# Reading a minibinder's interface with acylphosphatase

Our target is an acylphosphatase from Bacillota, a small enzyme that hydrolyses acyl phosphates. The site we care about is a helical stretch near its N-terminus, with a neighbouring strand and loops rich in basic residues.

Here is the target: MKPIEALKSARNTYICHQVNRVRLPDFEENRFVRRHITFHGRVQKVGFRIELAQMAERLELTGWVKNAENGEVIAEVQGFESRIRFLLKFMNSLKRIKIRKMDNKPHSIREDETTFKIL

And here is our starting binder, 90 residues long: DKDDFGMPPADEASFLRGLANFFSSELLANIADGSPAALARARKILTVIRILKELVAKMKKKTGSSAYDQLEKEVAAIYERDKAKLKAAE

The two are predicted to dock like this:
Amino acid sequence: MKPIEALKSARNTYICHQVNRVRLPDFEENRFVRRHITFHGRVQKVGFRIELAQMAERLELTGWVKNAENGEVIAEVQGFESRIRFLLKFMNSLKRIKIRKMDNKPHSIREDETTFKIL
Amino acid sequence: DKDDFGMPPADEASFLRGLANFFSSELLANIADGSPAALARARKILTVIRILKELVAKMKKKTGSSAYDQLEKEVAAIYERDKAKLKAAE
């Protein structure tokens, strides 16, 4: 394994460990929504997708996240709106990741979605 | 360029410090376990710490940034300590 691949694997392990230690508040059961979100900024190559997906799993959100060719990260996130708001605040609080802008649009619900995937 | 995490030096140094401390803690826990499987895991973790030490030295030279000065000392010390402890446990 190349040294850089070993470091990236170690980074991902550490990120998941750190996410799993976050204390979650009690959440209101409010509107169940789906959002299509485009993240702009220093969002690729910094473990963004791993961190977002791990936190989304903890928040019991479903959907997916992927890198776009233009350097953006795109996600669809589904669940209670209070939990989605927490996810976005969490991602904005990270010093390692610099979100310059988020485009957040409503999206129709996807029935029977049970997982959060990294594409 | 493509051999780093793409962060500003101060942010990268802070992240790499946390990473080094995390893996050192994991290595020491495996030494404390002491089973052959745990010692094998500790050996693999030591390799990760060595690669991290080399990256910090590389980024210090590449960027010329003082952000890595203290980190380089810290990771080198962690590596040598953990290497010695693992050798003693093997």

The binder meets the site with an N-terminal loop and two helices. We compare each variant with the best design so far, which we call the reference. Every structure and every effect on binding here is computed, not measured.

## L19→E, F23→Y and L52→F

Let's begin on the binder's helices. In helix 1, L19 rests on target Y14, and F23 on target A10 and T13. In helix 2, L52 meets target L7.

What these substitutions produce is far weaker predicted binding. The binder cannot be placed reliably, so we have no new contacts to inspect. Burying a charge at position 19 is a plausible cost, though either larger ring could contribute.

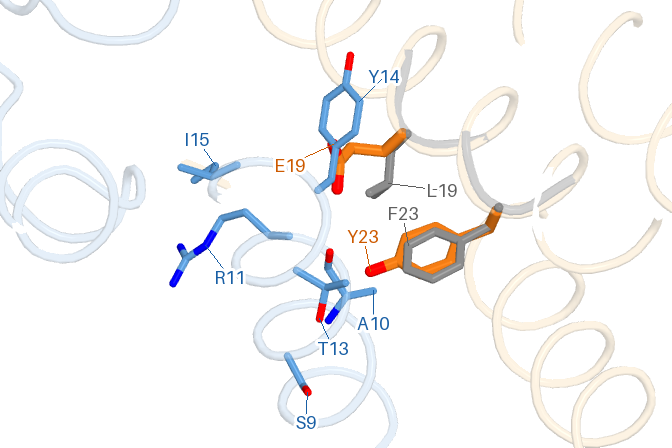
Binder F23→Y and L19→E are laid onto the earlier pose near target A10, T13 and Y14, with old side chains gray, new ones orange and target residues blue. Only one of the repeated predictions is pictured each time, with dashes for its possible hydrogen bonds; the text counts only contacts that most of the models share.

## D11→W, G18→L and I51→Y

In helix 1, D11 forms a salt bridge with target R42, and G18 grazes target Y14. In helix 2, I51 lies against target P3 and L7.

The prediction for this trio is severely impaired binding, with no dependable pose. Perhaps leucine cannot fit where glycine sits, but we cannot separate that from the other substitutions.

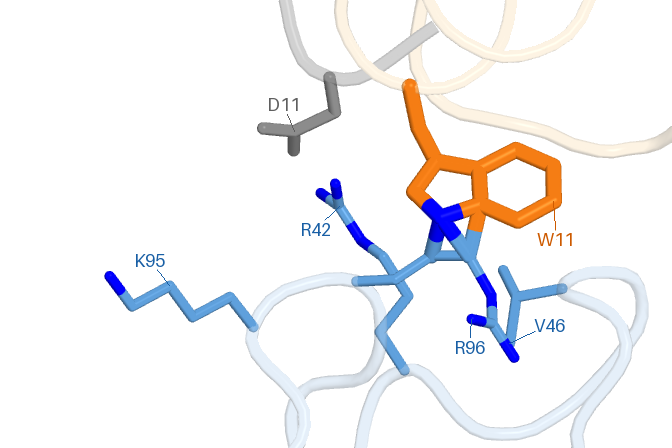
Binder D11→W is shown with target R42, V46, K95 and R96.

## F5→Y and L19→W

Now take the binder's loop, where F5 leans on target L7 and R11, together with L19, beside target Y14.

With this pair, the binder is expected to bind less avidly. It adopts a different pose, with W19 against target R11, V46 and R96, and Y5 just brushing target I4. Tryptophan may be too bulky for leucine's place.

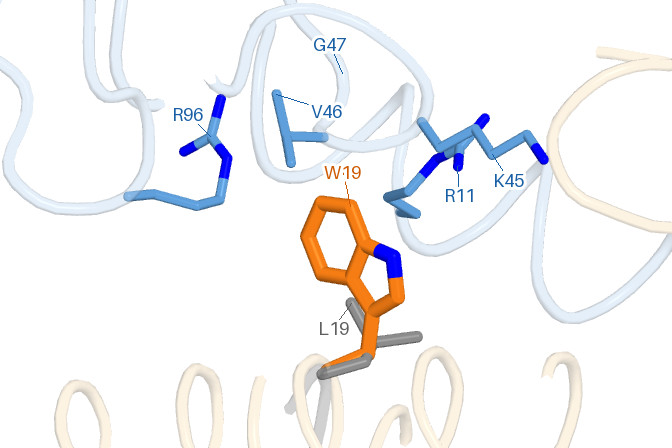
Binder L19→W appears near target R11, V46 and R96, with the old binder laid onto the new pose.

## K2→E, F5→L and A13→V

Loop residue K2 only skims target I4, F5 covers target L7 and R11, and A13 in helix 1 has no lasting partner.

In this variant, the binder's modelled hold is weaker. L5 makes only glancing contact with target R11 and K45, as E2 does with target K8, and V13 stays uninvolved. Losing the ring's broad surface is a likely explanation, though it isn't tested alone.

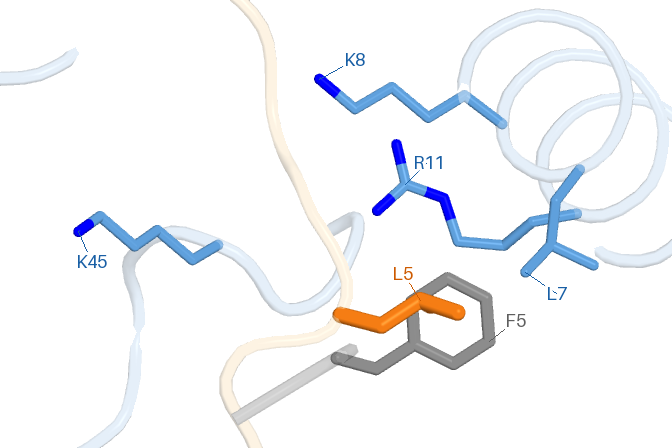
Binder F5→L is shown with target L7, K8, R11 and K45.

## G18→W and I51→M

We return to binder G18, at the edge of target Y14, and I51, over target P3 and L7.

When these substitutions enter the reference, predicted binding is greatly weakened, and no trustworthy pose emerges. Both variants that enlarge G18 fare badly, suggesting little room there, but both also change position 51.

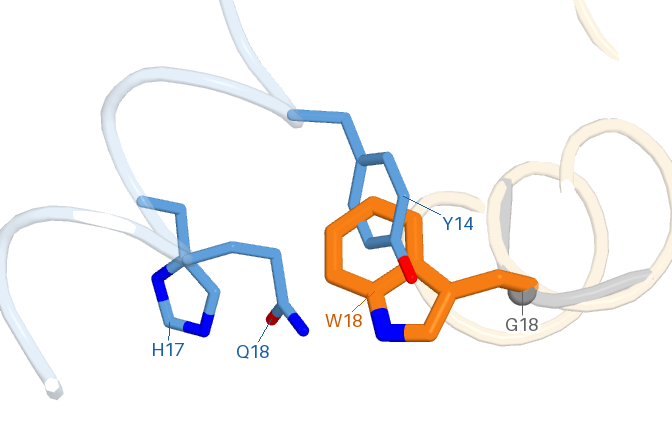
Binder G18→W is laid onto the earlier pose beside target Y14, H17 and Q18.

## D3→G and L19→K

Binder D3, in the loop, scarcely reaches target I4, while L19 sits against target Y14.

Under these substitutions, computed affinity drops sharply, again without a reliable pose. Variants with either charge at position 19 have now suffered, so we might infer that it needs a nonpolar side chain. Our reference is still the starting design.

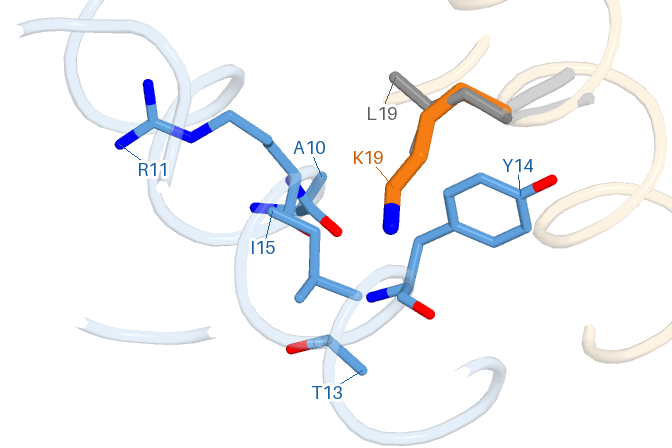
Binder L19→K is laid onto the earlier pose near target A10, R11 and Y14.

## F5→Y and L55→Y

Both binder residues touch target L7, F5 from the loop and L55 from helix 2. F5 also meets target R11.

What the two tyrosines produce is tighter predicted binding, and we carry both into the new reference. Y5 keeps its packing and adds a hydrogen bond to the backbone of target L7, while Y55 stays on that leucine. Elsewhere, binder F15 gains target I15, and L19 gains target R11. The hydrogen bond, the broader side chain at 55, or both could be responsible.

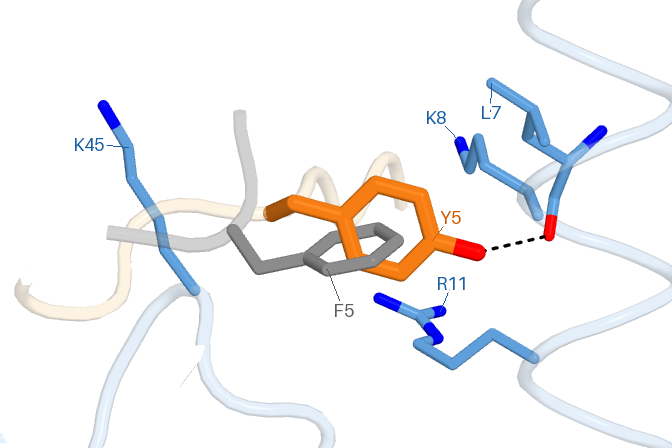
Binder F5→Y is shown with target L7, K8, R11 and K45.

## K2→L and D3→Q

In this reference's loop, K2 has no steady partner, and D3 lightly touches target K8 and K45.

The prediction here is essentially unaltered binding, so we adopt neither substitution. L2 settles onto target I4 and L7, and Q3 grazes target K45. Notice that added hydrophobic contact need not bring a gain.

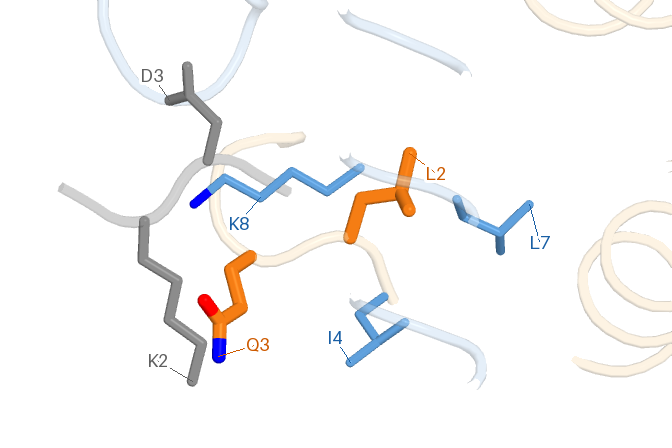
Binder K2→L and D3→Q appear near target I4, L7 and K8, with the old binder laid onto the new pose.

## Y5→F and L52→G

Binder Y5 lies on target L7 and R11 and donates that backbone hydrogen bond. L52 also presses on target L7.

With this pair, the binder is expected to bind much as before, and the reference stays. F5 spreads across target I4, L7, K8 and R11, while G52 hardly reaches L7. Binder D4 gains a backbone hydrogen bond to target K8, and Y55 reaches target I4, but the recent gains at F15 and L19 disappear. These changes may offset one another.

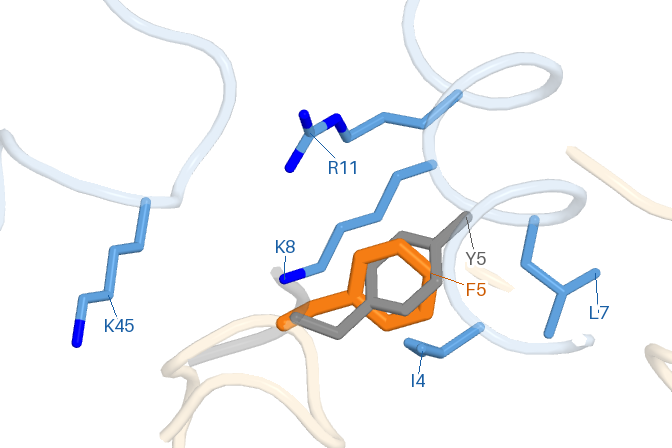
Binder Y5→F is shown with target I4, L7, K8 and R11.

## P8→I and L19→F

Loop residue P8 rests on target R42, and binder L19 on target R11 and Y14.

In this variant, the predicted hold is weaker. Yet I8 still meets target R42, and F19 adds target L7 and A10 to leucine's partners. The contacts don't explain the loss. Proline's rigidity may matter, or the ring may crowd position 19.

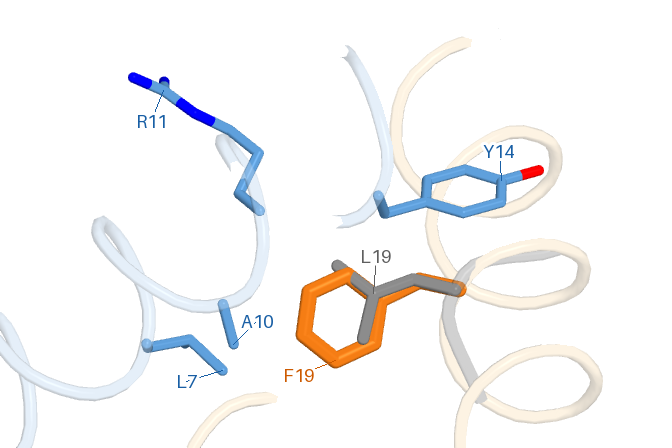
Binder L19→F is shown with target L7, A10, R11 and Y14.

## M7→L, V48→L and Y55→I

In the loop, M7 lies along target R96. In helix 2, V48 brushes target A10, and Y55 covers target L7.

When these go into the reference, modelled binding is greatly weakened. The pose shifts, and the new leucine at binder position 7 finds no steady partner. L48 meets target A6, and I55 and F23 touch target L7, but the binder loses its salt bridge to R42, L19's contact with R11 and F23's with T13. Together, the new shapes seem to unseat it.

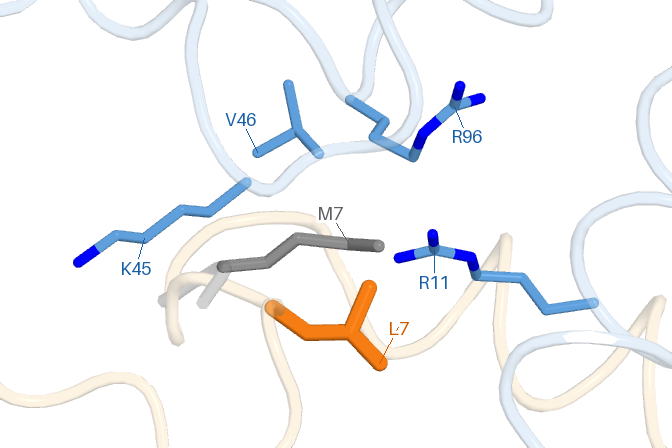
Binder M7→L is shown with target R11, K45, V46 and R96.

## Y5→F, I51→F and M59→E

Binder Y5 engages target L7, backbone included, and R11. I51 sits on target P3 and L7, while M59, further along helix 2, makes no lasting contact.

Under these substitutions, computed affinity hardly moves, and we keep the reference. F5 loses the hydrogen bond but adds target I4, F51 adds target A6, and E59 remains unengaged. Once more, the hydroxyl at position 5 looks dispensable.

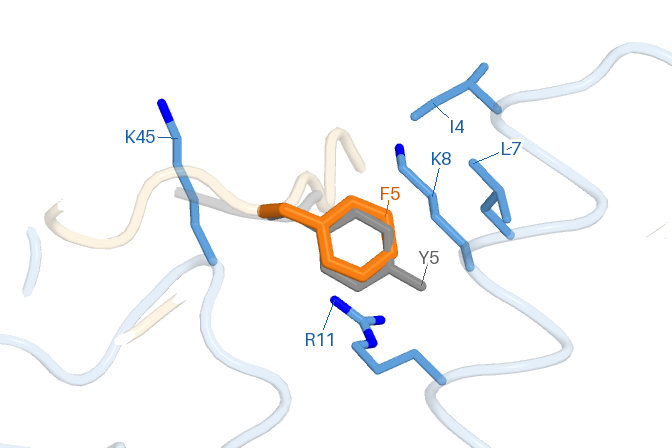
Binder Y5→F appears among target I4, L7, K8 and R11.

## Y5→F, D11→V and I51→Y

Again we take binder Y5, on target L7 and R11, and I51, on target P3 and L7, now alongside D11, the salt-bridge partner of target R42.

What this combination produces is tighter predicted binding, and all three substitutions go forward. F5 contacts target I4, L7, K8 and R11, and Y51 covers target P3, A6 and L7. V11 gives up the salt bridge and merely skims target R42, K95 and R96. Binder K2 gains a backbone hydrogen bond to target K8, and Y55 reaches target I4.

Better coverage of the target helix may explain this, though no substitution is isolated. Since I51→Y is accommodated here, suspicion in our second variant falls more on D11→W or G18→L.

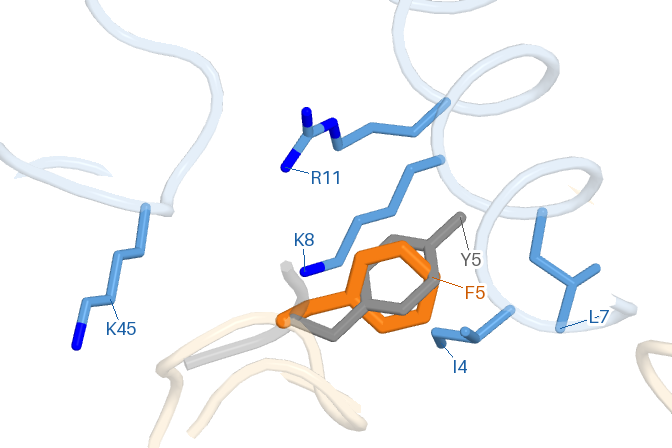
Binder Y5→F is shown beside target I4, L7, K8 and R11.

## D1→A, F15→I and Y51→M

At the start of the loop, D1 forms a salt bridge with target K45. F15, in helix 1, nestles among target R11, Y14, I15 and R96, and Y51 spans target P3, A6 and L7.

The prediction is severely impaired binding. A1 disengages, the binder's new isoleucine keeps only target R11 and R96, and M51 loses target A6. Binder K2's hydrogen bond goes too, although L52 picks up target L7. Smaller side chains probably leave gaps where the rings were, and the lost salt bridge may add to the cost.

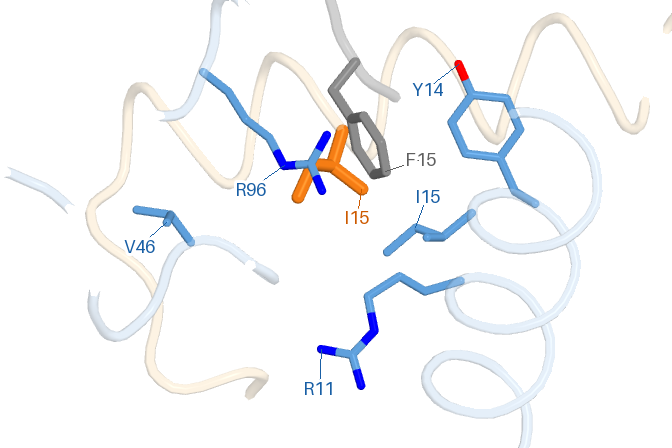
Binder F15→I is shown with target R11, Y14, I15 and R96.

## F5→L, M7→Q and Y55→R

Binder F5 and Y55 share target I4 and L7, with F5 also on K8 and R11. M7 rests on target R96.

With these substitutions, the binder is expected to bind less avidly. L5 leaves the target helix and only grazes R42 and K45. Q7 retains target R96, R55 retains just target L7, and K2 loses its hydrogen bond. This echoes the earlier F5→L variant, suggesting that a ring helps keep the loop on the helix.

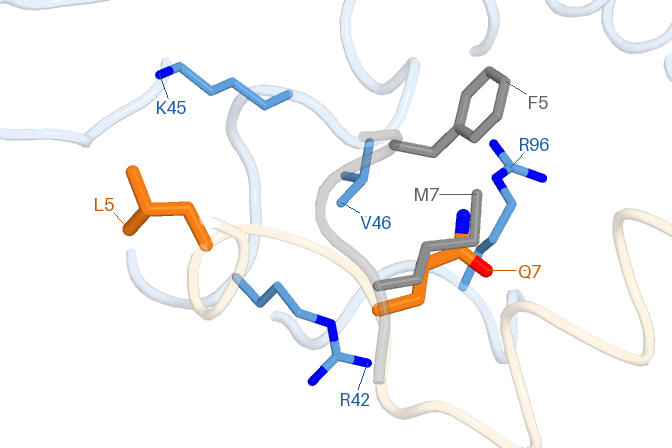
Binder F5→L and M7→Q appear near target R42, K45 and R96, with the old binder laid onto the new pose.

## D1→H, M7→E and F22→Q

Binder D1 pairs with target K45, M7 meets target R96, and F22, in helix 1, lies against target Y14 and H17.

In this variant, the modelled hold is far weaker. New polar contacts do form: H1 hydrogen-bonds to target K8 and K45, and E7 makes a salt bridge with target R11 while touching K45 and V46. But Q22 loses target H17, F23 loses target T13, and K2's hydrogen bond disappears. Polar groups must shed water to pair up, so they may not repay the lost packing.

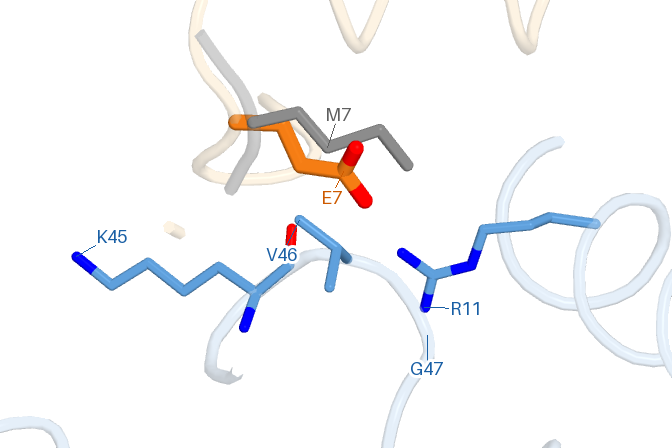
Binder M7→E appears near target R11, K45 and V46, with the old binder laid onto the new pose.

## D11→V, I51→Y and L55→Y together

Our best design, then, is the thirteenth variant: DKDDFGMPPAVEASFLRGLANFFSSELLANIADGSPAALARARKILTVIRYLKEYVAKMKKKTGSSAYDQLEKEVAAIYERDKAKLKAAE

It carries these three substitutions, with position 5 back at phenylalanine, and its predicted binding is far better than the start's.

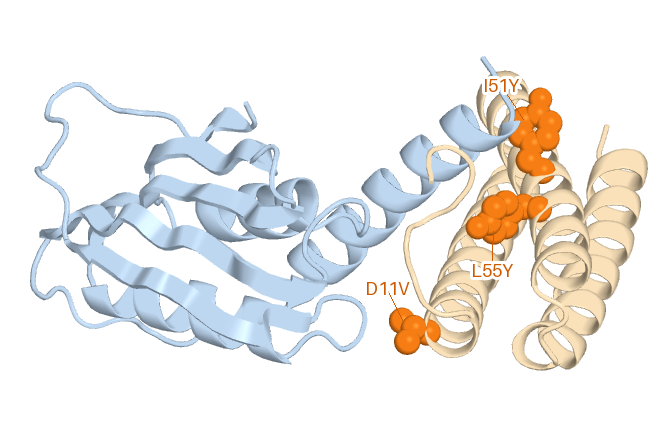
The whole complex shows the target in pale blue and the binder in pale orange, with side chains that differ from the start as orange spheres.

So what does this target want? The predictions favor aromatic coverage of its helical stretch. Binder F5, Y51 and Y55 surround target L7, while F15, L19 and F22 gather around target Y14, and F23 covers A10 and T13. Position 5 accepts phenylalanine or tyrosine.

Along the binder's loop, the favored design keeps D1 paired with target K45, M7 on R96 and P8 on R42, with backbone hydrogen bonds from K2 and D4 to target K8. The salt bridge at binder position 11 appears optional.

Because the substitutions come in groups, the warnings are inferences. Still, the predictions favor keeping glycine at 18, avoiding charges and large rings at 19, and keeping the rings at 5, 15 and 22 over smaller or more polar replacements.